Mutations in an antibody Fv designed against a FeoA-like protein

The target is the ferrous iron transporter FeoA-like domain-containing protein from Candidatus Izimaplasma.

Target sequence: MNITDLNKFDKAVIVAFNGIGKEFRSRLMDMGIYENAHVVLLNKLSFGSLYLIEVDDIEICMRKADAIKIEVQK

Starting Fv, numbered sequentially along each chain: VH: QVQLVESGGGVVQPGRSLRLSCAASGFTFSNYEMHWVRQAPGKGLEWVALISDDGGRQYYSDSVKGRFTISRDNSKNTLYLQLKSLRPDDTAVYYCVGNDPDRPGIGLEHWGQGTLVTVSS VL: DIQMTQSPSSLSASIGDRVTITCRASRHIISALNWYQHKPGRAPKLLIYEASSLEAGVPSRFSGSGSGTDFTFTISSLQPEDFATYYCQQGLRAPYAFGGGTKVDIK

Modelled complex:
Amino acid sequence: MNITDLNKFDKAVIVAFNGIGKEFRSRLMDMGIYENAHVVLLNKLSFGSLYLIEVDDIEICMRKADAIKIEVQK
Amino acid sequence: QVQLVESGGGVVQPGRSLRLSCAASGFTFSNYEMHWVRQAPGKGLEWVALISDDGGRQYYSDSVKGRFTISRDNSKNTLYLQLKSLRPDDTAVYYCVGNDPDRPGIGLEHWGQGTLVTVSS
Amino acid sequence: DIQMTQSPSSLSASIGDRVTITCRASRHIISALNWYQHKPGRAPKLLIYEASSLEAGVPSRFSGSGSGTDFTFTISSLQPEDFATYYCQQGLRAPYAFGGGTKVDIK
């Protein structure tokens, strides 16, 4: 499953990054976001085109196209 | 037809505790995040707390954090609010509110009719 | 925490008038802004979510616009049943604060 399969306030663990662009992956690494990070989906915005997540107390907003590429496990 | 029916309100002295209940019907309760919203006499709406659909996450306003506890029993389709260390400024009508977490945003679409809590000596 | 400033606090208008209410967030909330109607003795009712989306069953005379920090709610032609207090609410993240409300009295 990926981030877009979560409901609001679901908890999950990042298990993989699938087909993610190098620039976006590098930005996540700079924020300290790796496999085994704990995520909470906080909100879906703009008719499901934006996802607000919390990773280790950091809020991150990303487009659906990027959120699909982040594999999670509940 | 969605129904949310609050109960447990009443008159209590400052420093005492009270538990509110909200009975839900007409929808799959276990699929909904639930909120409490209150309105003090002559005042506006104040968001109080929420609990996720599975009960695993709770969030509170600063005005009630540490004193109020939100909980749910999905097997009984019931939402609860435990009010401890009550103050006169907790006097309000308390609304049980539901939101479908599959919908974008936190638009509060299902409201009960409210239960009155009065905190006075 | 995100504070919501709503204005005016009250207004009086005639049936058929255009009514405009504004709401300002203390921080950027993208489009995560909701509008509610509250009549005395009744439960609040969601009218508009995500700044401009009309809730099912809500008359088209109600509309919302804005993004970022500045939001507007409009009743295009005021009807007798629109006597109520209206609230904005930020829906970006907890605590999900409401504005102070706008009481609309019909002359």

All structures described here, and every gain, loss or lack of change in binding, are computed estimates rather than measurements.

The first variant changes light-chain Leu92 to Phe in CDR-L3, and predicted affinity increases greatly. Leucine lies against target Leu52 and hydrogen-bonds through its backbone to target Asn43. Phenylalanine keeps both contacts and also reaches target Leu45, so the larger ring probably covers this hydrophobic patch more fully. Light-chain Arg93 also gains a salt bridge to target Glu54. This variant becomes the working design.

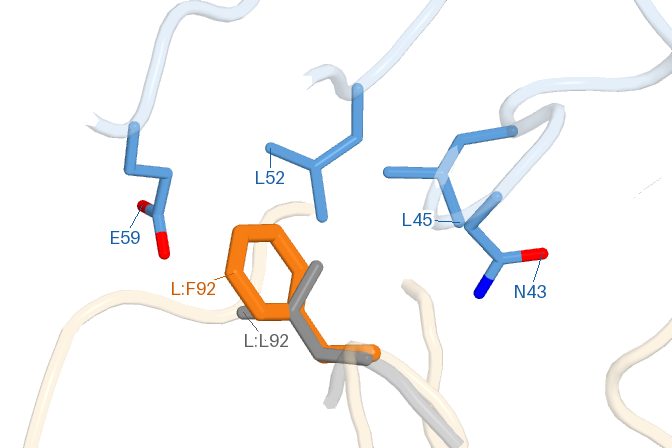
Light-chain Leu92 to Phe beside target Asn43, Leu45, Leu52 and Glu59, with the old side chain gray, the new one orange and target residues blue. Throughout, dashed lines are the polar contacts of just the one model drawn; only those that persist from model to model count as bonds in the text.

With heavy-chain Pro101 to Gln in CDR-H3, predicted binding is stronger. Proline has no persistent target contact in the working design, and glutamine only grazes target Lys8. Heavy-chain Glu33 now packs against that lysine, although heavy-chain Asp53 comes close to the similarly charged target Asp10. The benefit may be indirect, arising from a loop freed of proline's constraint. The mutation is kept.

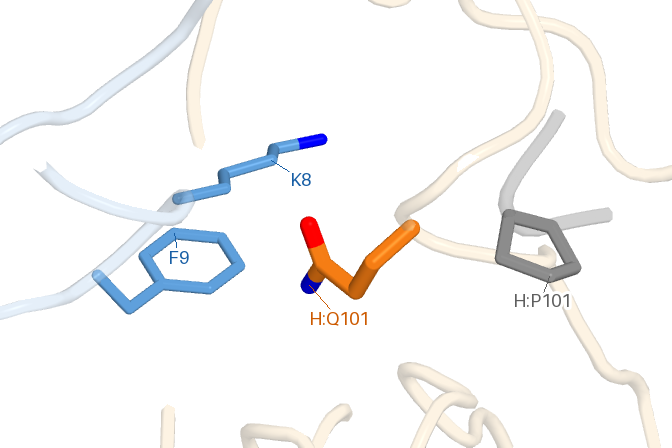
Heavy-chain Pro101 to Gln, with target Lys8 and Phe9.

Heavy-chain Asn99 to Gln, in the same loop, leaves predicted affinity essentially unchanged. Asparagine makes no lasting contact, and the extra methylene brings the amide only to the edge of target Lys8, apparently too little to matter. The working design retains Asn99.

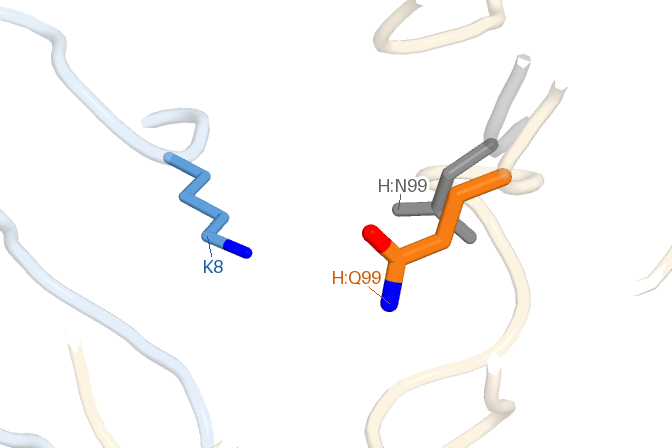
Heavy-chain Asn99 to Gln, with target Lys8.

The variant carrying light-chain Arg27 to Lys in CDR-L1 is predicted to bind more weakly. Arginine forms a salt bridge with target Glu59, whereas lysine finds no stable partner, and the bridge from light-chain Arg93 to target Glu54 also disappears. Positive charge alone seems insufficient; the reach and forked shape of arginine probably suit the carboxylate better. Arg27 stays.

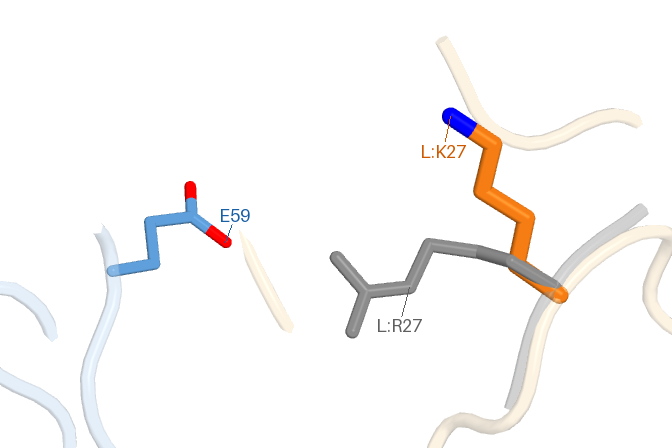
Light-chain Arg27 to Lys, with target Glu59.

The next variant combines heavy-chain Gln101 to Tyr with light-chain Phe92 to Tyr, and the predicted effect is strongly negative. Tyr101 rests against target Lys8, which glutamine only brushed. Tyr92 preserves the contacts with target Asn43, Leu45 and Leu52 and adds packing and a hydrogen bond to target Glu59. These added contacts do not explain the loss, which cannot be assigned to either mutation alone. Both are discarded.

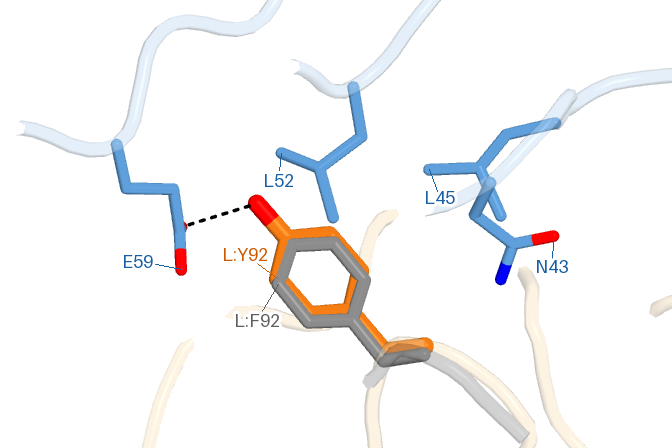
Light-chain Phe92 to Tyr, with target Asn43, Leu45, Leu52 and Glu59.

Predicted affinity increases with heavy-chain Asp53 to Ile in CDR-H2. The aspartate sits near target Asp10, placing two negative charges together. Isoleucine removes that pairing and packs against target Asn7. Reduced repulsion, the new packing, or both could account for the gain, and Ile53 enters the working design.

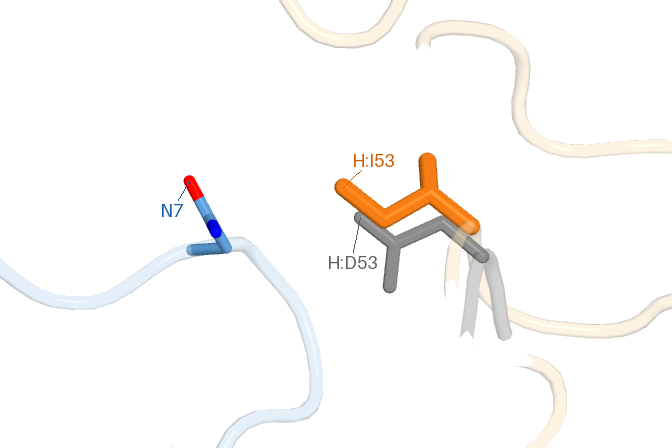
Heavy-chain Asp53 to Ile, with target Asn7.

When heavy-chain Arg57 to Gln in CDR-H2 accompanies light-chain Ser31 to Lys in CDR-L1, the Fv is predicted to bind more tightly. Arg57 lies against target Phe9 but holds its positive charge near target Lys11, whereas neutral glutamine packs against both. Neither serine nor lysine at light-chain position 31 engages the target steadily. Relief of repulsion is plausible, but the two effects cannot be separated. Both mutations are carried forward.

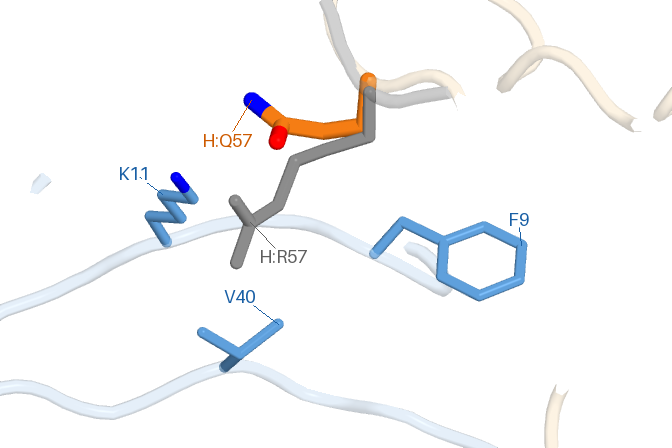
Heavy-chain Arg57 to Gln, with target Phe9, Lys11 and Val40.

For light-chain Tyr96 to Leu in CDR-L3, the predicted effect is neutral. Leucine cannot reproduce the tyrosine's hydrogen bond to target Lys8 and makes no persistent contact of its own. The backbone of heavy-chain Gly105, however, gains hydrogen bonds to target Lys8 and Lys44, which may compensate. The working design keeps Tyr96.

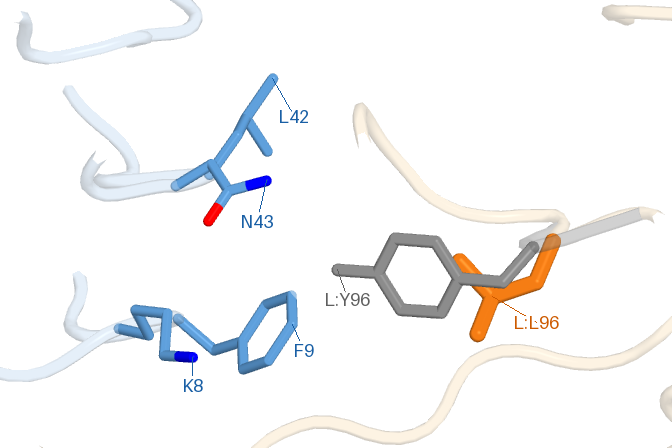
Light-chain Tyr96 to Leu, with target Lys8, Phe9, Leu42 and Asn43.

Mutating light-chain Arg27 to Tyr makes predicted binding weaker. Tyrosine still reaches target Glu59, but a hydrogen bond replaces the salt bridge, and light-chain Arg93 again loses its bridge to target Glu54. Together with the lysine variant, this suggests that the site needs both charge and suitable geometry. The mutation is dropped.

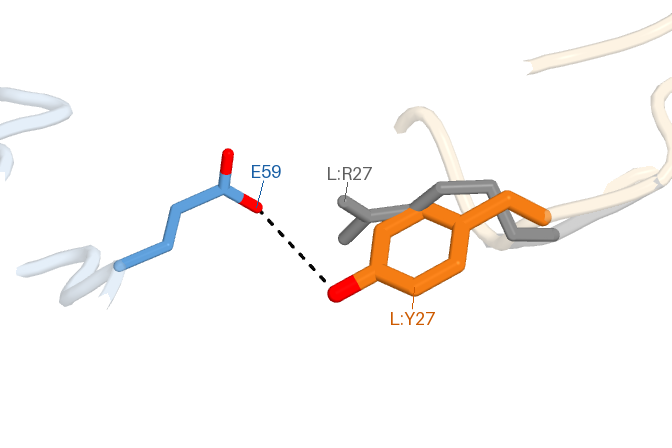
Light-chain Arg27 to Tyr, with target Glu59.

With light-chain Phe92 to Ile, predicted affinity decreases. Isoleucine keeps the backbone bond to target Asn43 and touches target Leu45, but no longer meets target Leu52. The salt bridges from light-chain Arg27 to target Glu59 and light-chain Arg93 to target Glu54 are also lost. Like the original leucine, isoleucine appears too small to span both target leucines. Phe92 is retained.

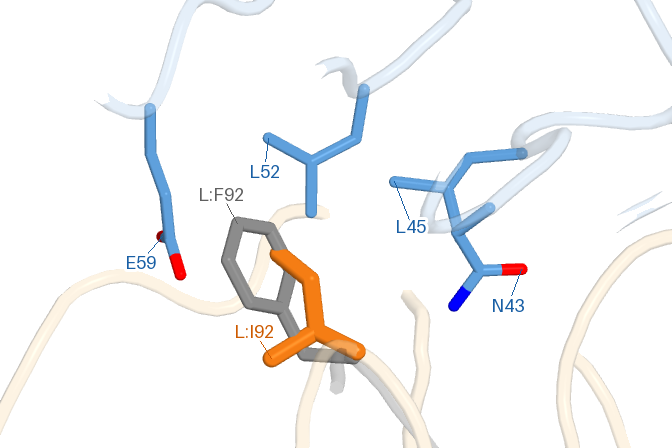
Light-chain Phe92 to Ile, with target Asn43, Leu45, Leu52 and Glu59.

Heavy-chain Leu50 to Gly in CDR-H2 yields a variant that is much less likely to bind, by the model. Leucine packs against target Phe9, and glycine has no side chain to take its place. New backbone hydrogen bonds from CDR-H3 to target Lys8 do not offset the change. The mutation probably leaves a cavity beside the aromatic ring and may loosen the local structure. Leu50 remains.

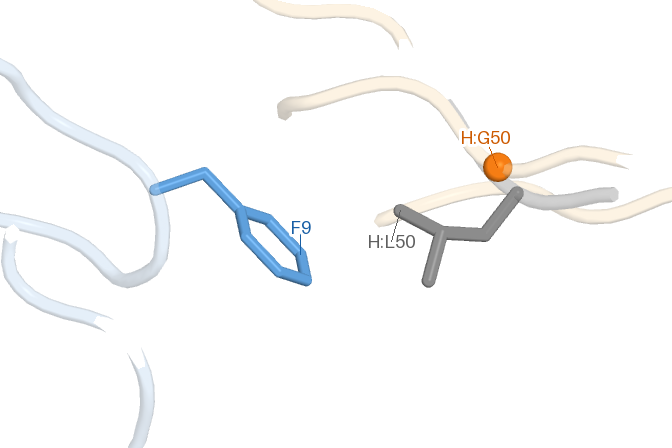
Heavy-chain Leu50 to Gly, with target Phe9.

Predicted binding is about the same after light-chain Ser53 to Thr in CDR-L2. Serine only skims target Phe47, while threonine, with its added methyl group, packs against the ring. This small addition of nonpolar contact seems to be worth little, and the mutation is not adopted.

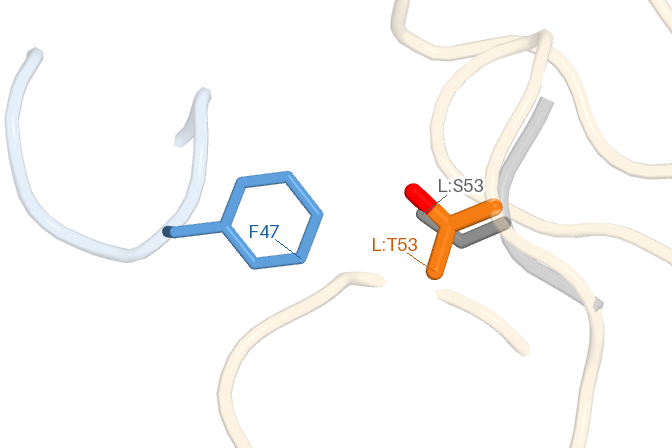
Light-chain Ser53 to Thr, with target Phe47.

Light-chain Ile30 to Val in CDR-L1 has no appreciable effect on predicted affinity. Both side chains lie against target Leu50, so the shorter valine apparently provides enough hydrophobic surface. The working design continues with Ile30.

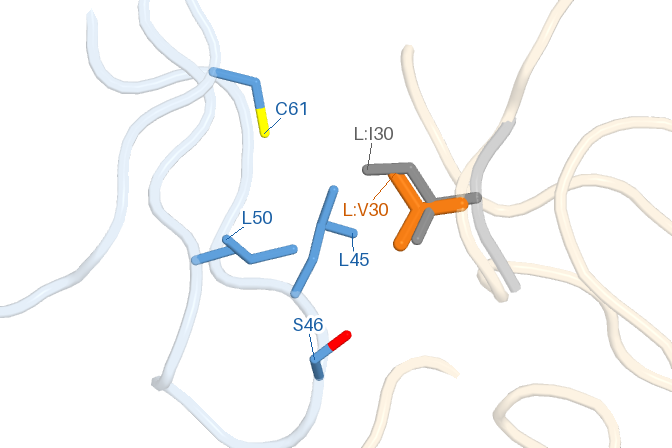
Light-chain Ile30 to Val, with target Leu45, Ser46, Leu50 and Cys61.

A variant with heavy-chain Gln57 to Ile is predicted to bind about as tightly as the working design. Isoleucine touches target Phe9 and Lys11 just as glutamine does, which suggests that the amide is dispensable and that either uncharged side chain can supply the packing. Gln57 is kept.

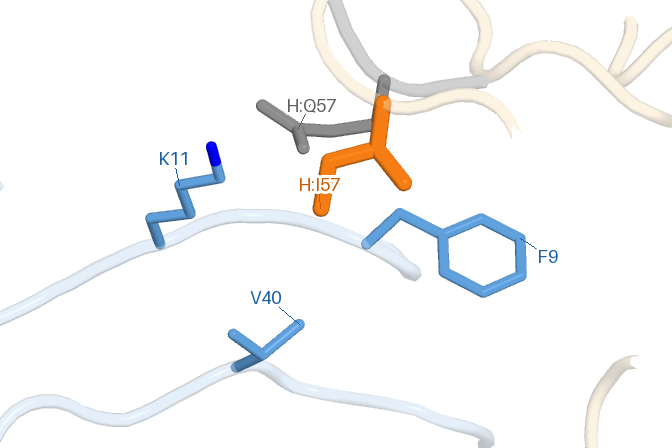
Heavy-chain Gln57 to Ile, with target Phe9, Lys11 and Val40.

Pairing heavy-chain Glu33 to Asp in CDR-H1 with light-chain Arg27 to His has a negative predicted effect. The shorter aspartate still touches target Phe9 but loses glutamate's packing and salt bridge with target Lys8. Histidine gives up the bridge to target Glu59, and the one between light-chain Arg93 and target Glu54 breaks too. Other replacements of Arg27 are unfavorable on their own, so the cost of Asp33 remains uncertain. Neither mutation is kept.

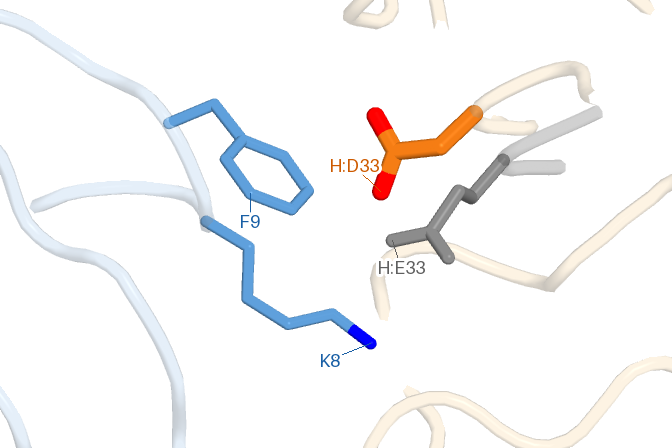
Heavy-chain Glu33 to Asp, with target Lys8 and Phe9.

With light-chain Phe92 to Arg, predicted binding is far weaker. Arginine retains the contacts with target Asn43 and Leu52 and forms a salt bridge with target Glu59, but loses target Leu45. A charged group presumably suits this hydrophobic patch poorly, and light-chain Arg27 already supplies a partner for the glutamate. Phe92 stays.

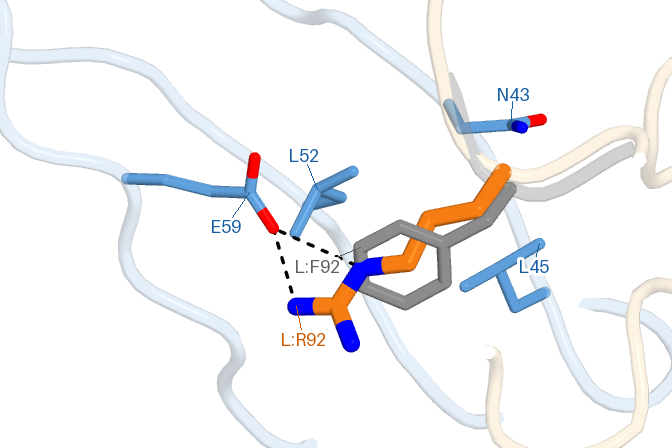
Light-chain Phe92 to Arg, with target Asn43, Leu45, Leu52 and Glu59.

The best design overall carries heavy-chain Asp53 to Ile, Arg57 to Gln and Pro101 to Gln, together with light-chain Ser31 to Lys and Leu92 to Phe. Its predicted affinity is much higher than that of the starting Fv, and its interface is modelled with confidence.

Final sequence: VH: QVQLVESGGGVVQPGRSLRLSCAASGFTFSNYEMHWVRQAPGKGLEWVALISIDGGQQYYSDSVKGRFTISRDNSKNTLYLQLKSLRPDDTAVYYCVGNDQDRPGIGLEHWGQGTLVTVSS VL: DIQMTQSPSSLSASIGDRVTITCRASRHIIKALNWYQHKPGRAPKLLIYEASSLEAGVPSRFSGSGSGTDFTFTISSLQPEDFATYYCQQGFRAPYAFGGGTKVDIK

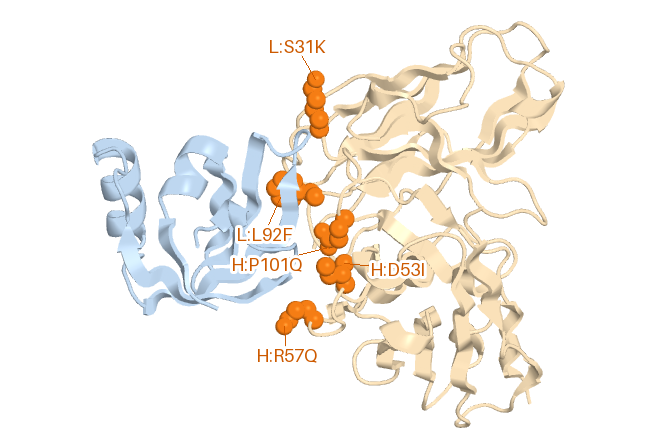
The final complex, with the target pale blue, the binder pale orange and side chains that differ from the start shown as orange spheres.

The predictions favor a binder that covers this target's hydrophobic side chains and pairs with the charges beside them. Light-chain position 92 is best served by phenylalanine, which spans target Leu45 and Leu52 while its backbone bonds to target Asn43. Heavy-chain position 50 needs nonpolar bulk, such as leucine, against target Phe9. Arginines at light-chain positions 27 and 93 meet target Glu59 and Glu54, and heavy-chain Glu33 pairs with target Lys8, although only Arg27 among these three is tested alone.

Uncharged side chains appear preferable at heavy-chain positions 53 and 57, near target Asp10 and Lys11, and glutamine is favored over proline at heavy-chain position 101. Light-chain positions 30, 53 and 96 and heavy-chain position 99 tolerate the replacements tried. The predictions argue against stripping the side chain from heavy-chain position 50, placing a smaller or charged residue at light-chain position 92, or exchanging light-chain Arg27 even for lysine.